# Fitting a helical minibinder to HPV41 E6

This site on protein E6 of human papillomavirus type 41 mixes oily side chains with charged and hydrogen-bonding groups, spread over helix and loops. A binder has to cover the former without stripping water from the latter and leaving them unpaired.

The target sequence: MASTSGVGSVGPASCCETQKPHTIRELCLAQQITYPCIQLCCHYCYKILSVLDIYAFDQSCLYLSWGEGGPTGICSQCTRVLARLEFTARHEVSCAASRLPHFIGQSLSDLEVRCVRCLALLQSVEKDYILREDLSVHRIGGIWRGTCVRCMVGLY

The starting binder, 85 residues long: GMTPQQMLQRARELIAEMEQLMEQNRKEATPARQDRFLEAFEELAVLAEAALFLEDKEALEQIMEAVRQFRRKHNDPHLDPSAQN

Predicted starting complex, target first:
């Protein structure tokens, strides 16, 4: 509550400033559109994101890019190409999942880890499978990644 | 096979084409231009992987520098998968 005595006030400008939505879910809410029923372009290829692309984007904790033409996200195809380029540029070490505690003092089951190919967050059952089969995990730019089931079977 | 100089030149050509396609698609997207962008983007990744496989450090470094410049120019930090867990 501002005083009429001339003390500084929190102006209407700060109250009127609206923060742009970060996720597609937030964008849908702001535009009164049922999530995920929105037409949103990929930042790179400009294809309309599929329903699966929309869910994957929000689950990957990526945020919308706000440019002159409005918001864009990123489709799964472009995400996979970016992940390939990152792997090529920043791969440091690969090892069997059982060796991860030797590097960081934690098991894969206790770590939030994304897929090396599609950046999807690995589910507990996927991490359990990787441990049981002692499949590889990878350190890329200081961040550990594994391979999700879809990318294991070539569905990417 | 391609020489290191040929790989770098091809990567630069792909990036220039990708930038042109992004500008064209921003104004008016077409399926053909969208598909061509994805093909070029995938070929760029293949070139980088080829340079790594051949253990050509100079070619790989130069290709990845070109890719970093492309990403810096066109990438929003919030869309950067390398900044994610």
């Amino acid at each position: 509550m501002a005083s009429t005595s001339g003390v500084g006030s929190v102006g209407p400008a700060s109250c009127c400033e609206t923060q742009k939505p970060h996720t597609i879910r937030e964008l849908c809410l702001a535009q009164q559109i049922t999530y995920p029923c929105i037409q949103l372009c990929c930042h790179y290829c400009y294809k309309i994101l599929s329903v699966l692309d929309i869910y994957a984007f929000d689950q990957s904790c990526l945020y919308l890019s706000w440019g002159e033409g409005g918001p864009t996200g990123i489709c799964s195809q472009c995400t996979r190409v970016l992940a390939r380029l990152e792997f090529t540029a920043r791969h440091e070490v690969s090892c069997a999942a059982s060796r991860l505690p030797h590097f960081i003092g934690q098991s894969l089951s206790d770590l939030e880890v994304r897929c090396v190919r599609c950046l999807a967050l690995l589910q507990s059952v996927e991490k359990d499978y990787i441990l049981r089969e002692d499949l590889s995990v990878h350190r890329i730019g200081g961040i550990w990644r594994g391979t999700c089931v879809r990318c294991m079977v070539g569905l990417y | 096979g391609m020489t290191p100089q040929q790989m770098l030149q091809r990567a630069r050509e792909l990036i220039a084409e990708m930038e042109q396609l992004m500008e064209q698609n921003r104004k008016e997207a077409t399926p053909a231009r969208q598909d061509r962008f994805l093909e070029a983007f995938e070929e760029l990744a293949v070139l980088a992987e080829a340079a790594l496989f051949l253990e050509d450090k100079e070619a790989l470094e130069q290709i990845m520098e070109a890719v970093r410049q492309f990403r810096r120019k066109h990438n929003d930090p919030h869309l950067d998968p390398s900044a994610q867990n």

Every structure and every effect on binding below came from computation, and none was measured. Each round applied swaps to the current lead, meaning the best design so far, which at first was the starting binder. Swaps always refer to binder residues.

## The target's Y44 and Y46 loop and its surroundings

Round 1 tried R26M+A45L, after which the binder showed a large predicted loss in affinity relative to the starting design. Binder R26 had hydrogen-bonded to target Y46, and methionine kept only the packing. Leucine at binder position 45 touched the same target residues as alanine, R84 and L85. The missing bond or crowding by leucine could have been responsible.

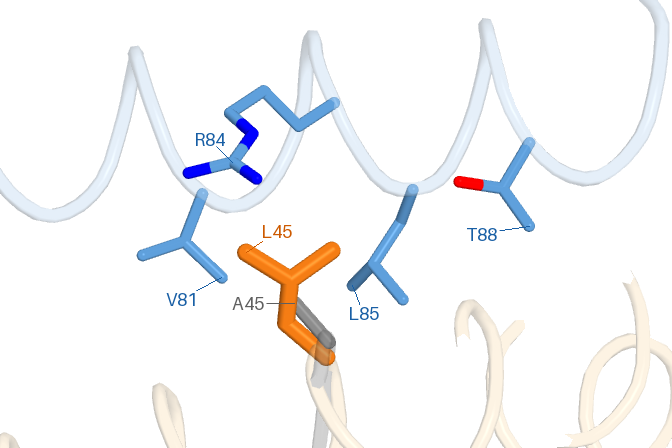
A45L beside target V81, R84, L85 and T88, with the old side chain in gray, the new one in orange and target residues in blue. The close-ups each come from a single predicted structure, whose polar contacts are dashed; the text goes by what most predictions agree on, which may be fewer bonds.

Given N25I+R26L+F37Y in round 2, predicted binding dropped sharply. Binder N25 and R26 had rested against target Y46, and binder F37 against target Y44 and C45. The variant could not be placed reliably, so there were no trustworthy new contacts to explain the loss.

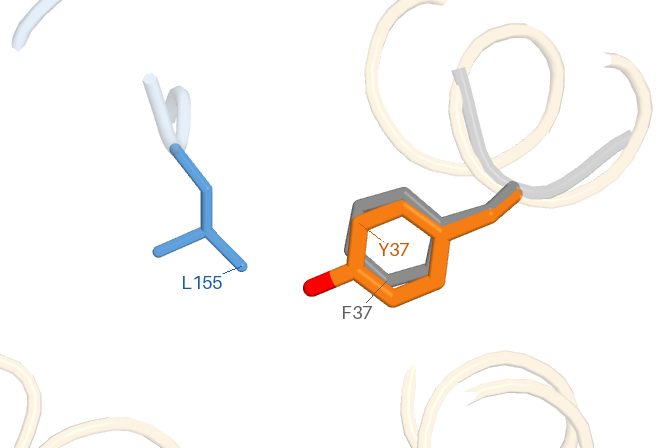
F37Y near target L155, with the old binder overlaid on the new pose.

Round 3 brought V46E+N75L+S82E, and the computed consequence was weakened binding. Binder position 75 traded a hydrogen bond to target Y44 for packing against target L82 and L119, while neither glutamate found a firm partner. The binder also shifted, separating its M64 from target L85 and its R71 from target L82. Those losses may have outweighed the new packing.

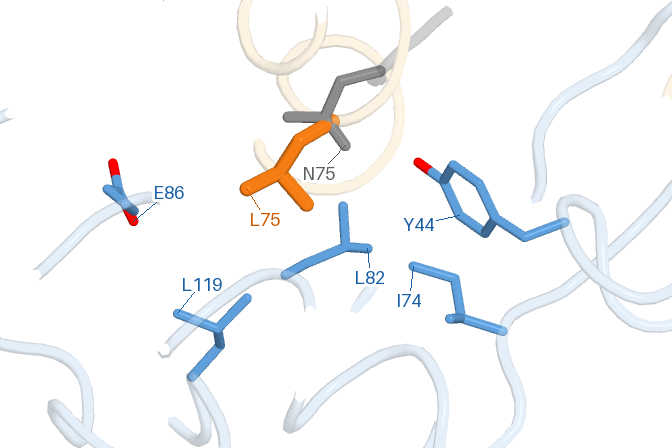
N75L among target Y44, I74, L82, E86 and L119, with the old binder overlaid on the new pose.

After M22E+F37M+L52E in round 4, the binder was expected to lose a great deal of affinity. Its M22 and F37 had covered target Y44, and its L52 had met target T88. No dependable pose emerged, though putting charges at two packing positions was plausibly costly, because carboxylates resist giving up their water.

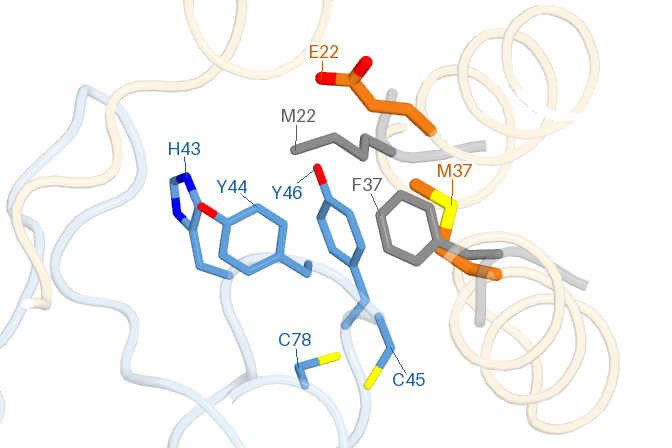
F37M and M22E beside target H43, Y44, C45, Y46 and C78.

## The target's I74 patch and L85 helix

With V46E+H78F in round 5, modelled binding stayed level. Binder H78 had lain against target Y63, their backbones joined by a hydrogen bond. Phenylalanine instead settled among target L62, I74, T79, L82 and L119, apparently an even trade. Binder position 46 only grazed target R84 in either form.

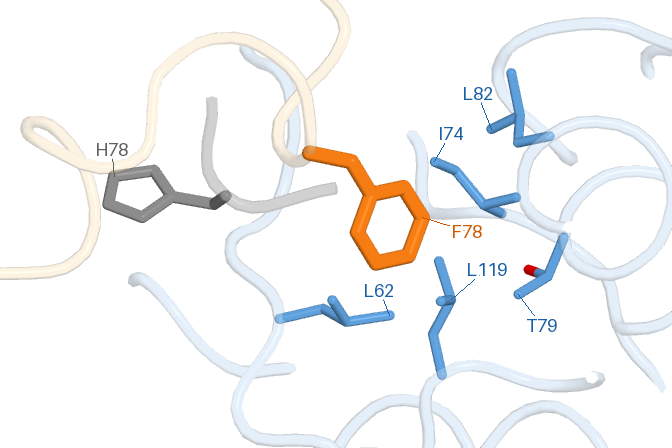
H78F among target L62, I74, T79, L82 and L119, with the old binder overlaid on the new pose.

The predicted consequence of Q9A+H78M in round 6 was preserved binding. Binder position 9 had no lasting contact with the target before or after. Methionine left target Y63 for the same patch that phenylalanine had found, suggesting that it accepted different oily shapes. The starting design remained the current lead.

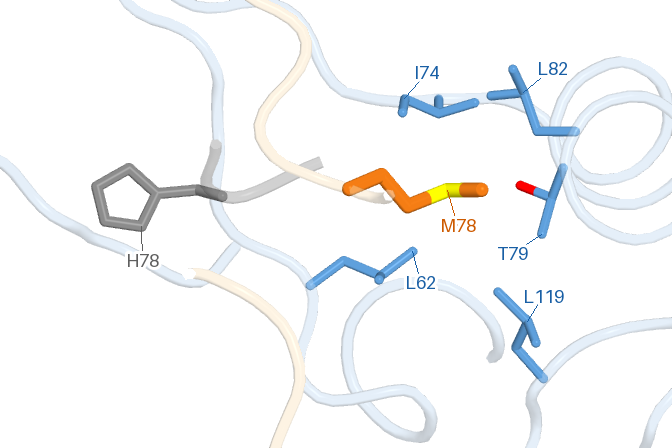
H78M among target L62, I74, T79, L82 and L119, with the old binder overlaid on the new pose.

After L38S+V67W in round 7, the binder showed a predicted gain in affinity. Its V67 had reached only target L85, whereas tryptophan spanned L82 and L85, and binder F41 and L44 also closed onto L85. Serine gave up most of leucine's contact with target C45, K47 and Q77. Fuller coverage of the target helix was a plausible explanation, although neither swap was tested alone. Both were carried forward.

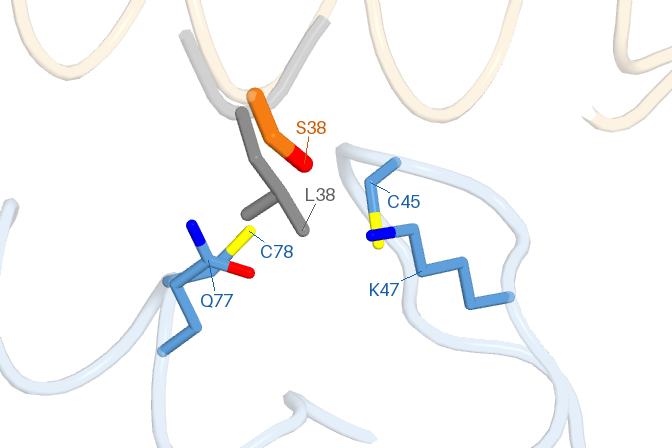
L38S beside target C45, K47, Q77 and C78.

Given D76L+H78M in round 8, computed binding fell below that of the new lead. Leucine packed against target H43 and Y44, which the aspartate had only brushed in this design. Methionine, however, gave up histidine's contact with target Y63 and scarcely reached target L62. Unlike in round 6, it found little in exchange, which may explain the decline.

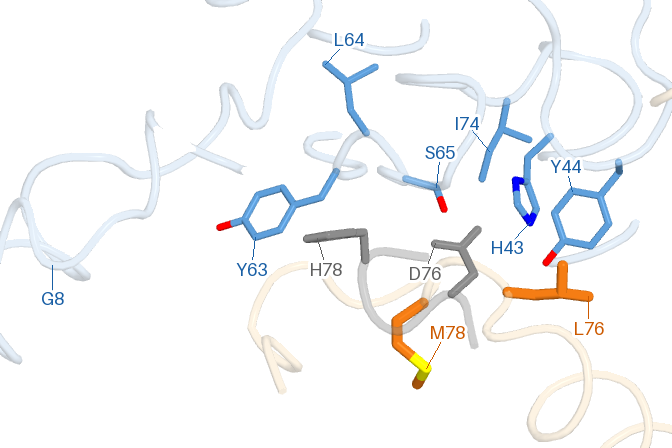
D76L and H78M near target H43, Y44, Y63, L64, S65 and I74.

Round 9 combined F41V+E42M+L60Y, and the predicted result was greatly weakened binding. Binder F41 had covered target C78, V81, L82 and L85, binder E42 had formed a salt bridge with target R84, and binder L60 had skimmed target T88. The new placement was too uncertain to interpret. Chemically, valine lacks the reach of a phenyl ring, and methionine cannot replace an ion pair.

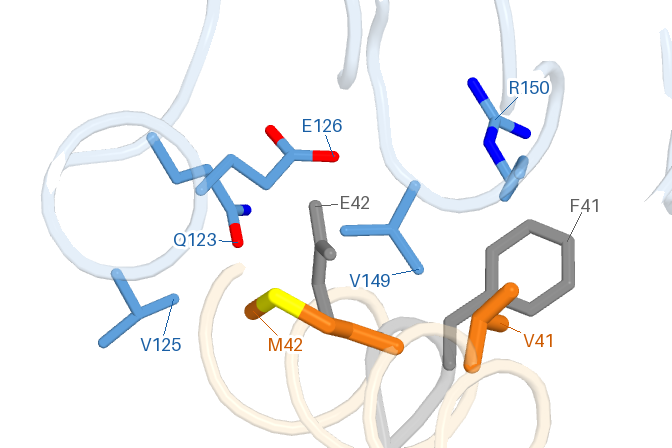
E42M and F41V with target Q123, V125, E126, V149 and R150, the old binder overlaid on the new pose.

After N75F+H78F in round 10, the binder was predicted to gain affinity over the current lead. Its N75 had by then lost any steady contact, but in a shifted pose F75 reached target I74, L82, E86 and L119. Binder position 78 went from packing against target Y63 to lying among target H43, Y44, F57, L64, S65, G73 and I74, with a backbone hydrogen bond to Y63.

H78F had brought no predicted gain in round 5, alongside V46E. A reasonable inference is that binder F75 now filled the patch around target L82 and L119, leaving the second ring to cover the neighbouring loops. This design became the current lead.

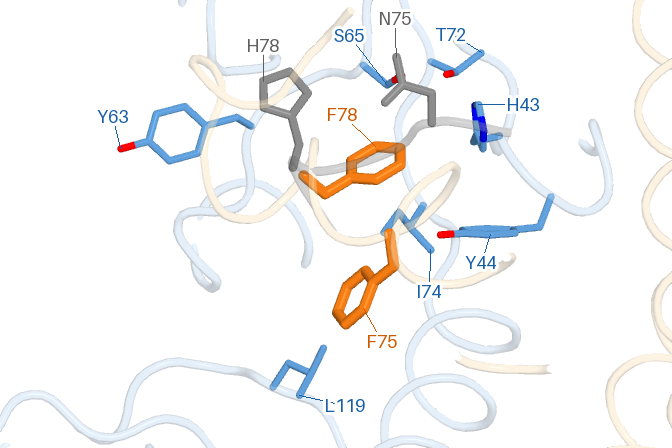
H78F and N75F among target H43, Y44, Y63, S65, T72, I74 and L119.

With F75P+F78Y in round 11, expected binding dropped. Proline abandoned the patch held by binder F75 and made only glancing contact with target H43 and S65. Tyrosine kept the backbone bond to target Y63 but moved onto target I74, L82 and L119, hydrogen-bonding to target E86. One ring apparently could not replace the coverage of two.

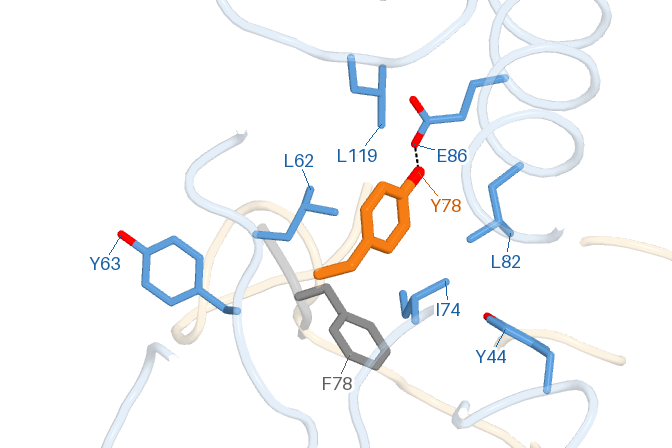
F78Y among target Y44, L62, Y63, I74, L82, E86 and L119.

## The target's R84, E86 and R90 and the packing beside them

The computed consequence of R71W+P81I in round 12 was much weaker binding. Tryptophan still lay against target E86 and R90 but lacked arginine's salt bridge to E86. Isoleucine lost proline's contacts with target H22 and Y63. Binder F41 also parted from target Y44, and binder L52 from target T88, so the disturbance spread beyond the swapped positions.

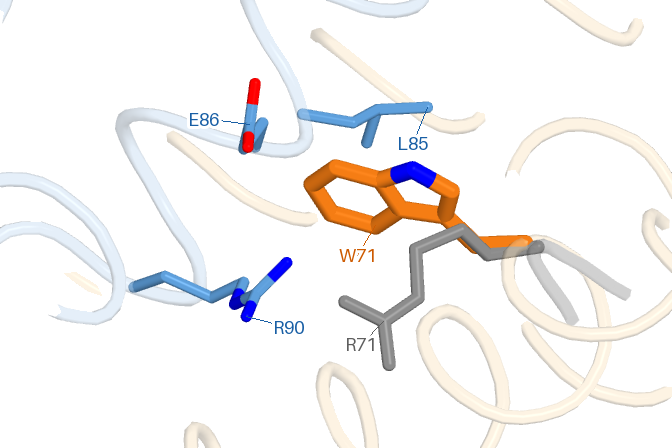
R71W beside target L85, E86 and R90.

After N25W+E49Q+F75V in round 13, the binder showed a large modelled loss in affinity. In the lead, binder N25 touched target Y46, binder E49 paired with target R84, and binder F75 filled the target's I74 patch. With all three changed and no credible pose to inspect, the loss could not be traced to one swap.

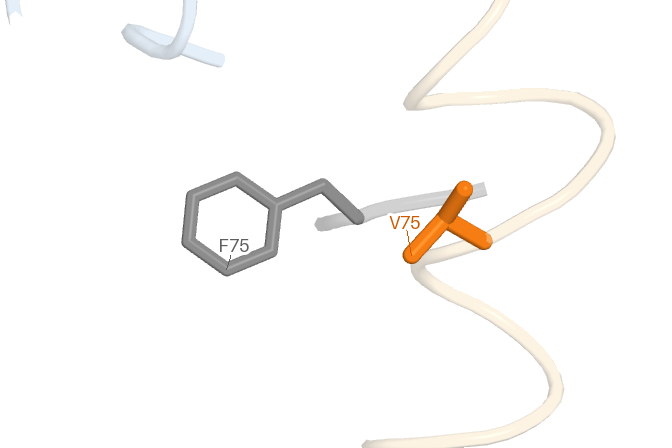
F75V with the old binder overlaid on the new pose and no target residue near enough to draw.

Given E42Y+R71K in round 14, predicted binding fell steeply. Lysine preserved arginine's salt bridge to target E86, along with its closeness to the like-charged target R90. Tyrosine replaced glutamate's salt bridge to target R84 with a hydrogen bond and packing. That hinted that R84 preferred a charged partner, but the lysine could also have contributed, and the binder again lost packing against target Y44 and T88.

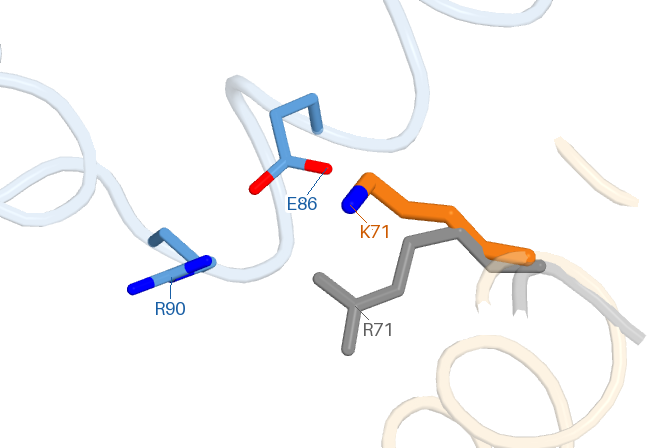
R71K beside target E86 and R90.

Round 15 introduced A29P+F41L+W67L, with greatly weakened binding as the predicted consequence. Binder L41 kept target C78 and V81 but lost the ring's contacts with target Y44, L82 and L85. Binder L67 hardly reached target L85 and A89, whereas tryptophan had covered target L82 and L85 and hydrogen-bonded to E86. The smaller side chains probably left the interface underfilled. Binder position 29 stayed at the fringe of target Y46, though proline might have constrained the binder's loop.

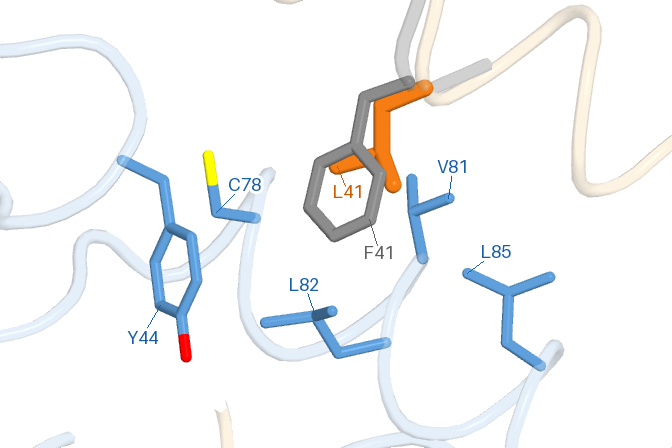
F41L beside target Y44, C78, V81, L82 and L85.

After S38L+V46E+R71L in round 16, the binder showed a computed gain in affinity. Its restored L38 recovered contact with target C45, K47 and Q77, while its E46 remained marginal to target R84. Binder L71 gave up the salt bridge to target E86 but packed along target L85, E86 and R90. This removed a positive charge beside R90, which now paired with binder D76. Better packing and less repulsion could both have helped, and all three swaps entered the current lead.

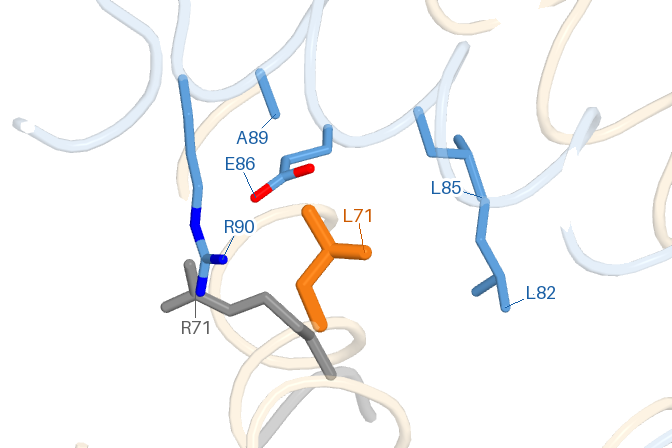
R71L among target L82, L85, E86, A89 and R90.

With Q6E+A32E in round 17, predicted binding held level. Neither position engaged the target steadily before or after. Binder F41, L44 and A45 lost contact with target L85, so the contacts did not fully account for the unchanged result. These swaps were not kept.

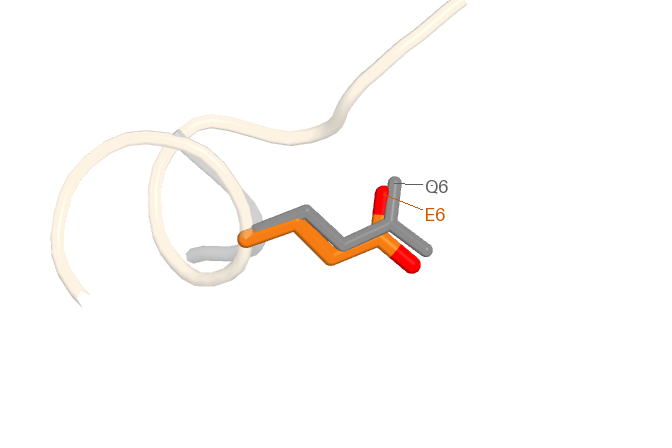
Q6E, with no target residue near enough to draw.

## The interface as a whole

The round 16 design was the best overall and was predicted to bind far better than the start. It carried V46E+V67W+R71L+N75F+H78F, with binder position 38 back at leucine.

Its sequence: GMTPQQMLQRARELIAEMEQLMEQNRKEATPARQDRFLEAFEELAELAEAALFLEDKEALEQIMEAWRQFLRKHFDPFLDPSAQN

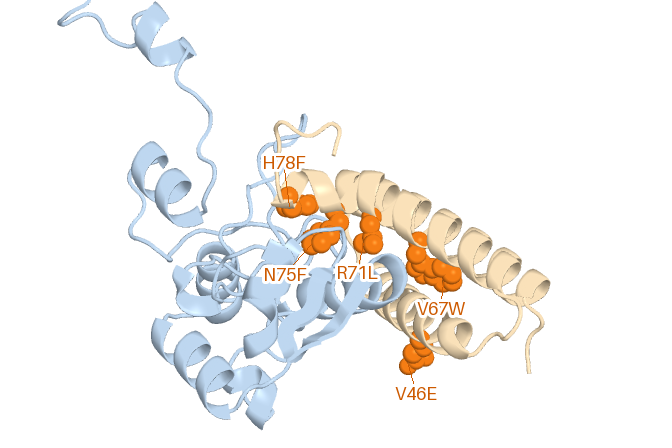
The whole final complex, with the target in pale blue, the binder in pale orange and side chains that differ from the start as orange spheres.

The predictions favored broad hydrophobic coverage of the target helix around V81, L82 and L85, with large aromatics at binder positions 41 and 67. They also favored phenylalanines together at binder positions 75 and 78, one against target I74, L82 and L119 and the other among the target loops near H43 and Y63. Along the target's Y44 to K47 loop, the best design kept oily binder residues M22, F37 and L38 beside polar N25, R26, Q34 and D35.

Around that packing, the predictions favored acidic partners for the target's arginines: binder E42 and E49 for R84, and binder D76 for R90, with neutral leucine nearby at binder position 71. They disfavored designs that shrank the binder's aromatics at 41, 67 or 75, removed its acids facing target R84, replaced its R26, or put charges at its packing positions 22 and 52. Since those swaps all came in combinations, each warning applies most firmly to the combination tried.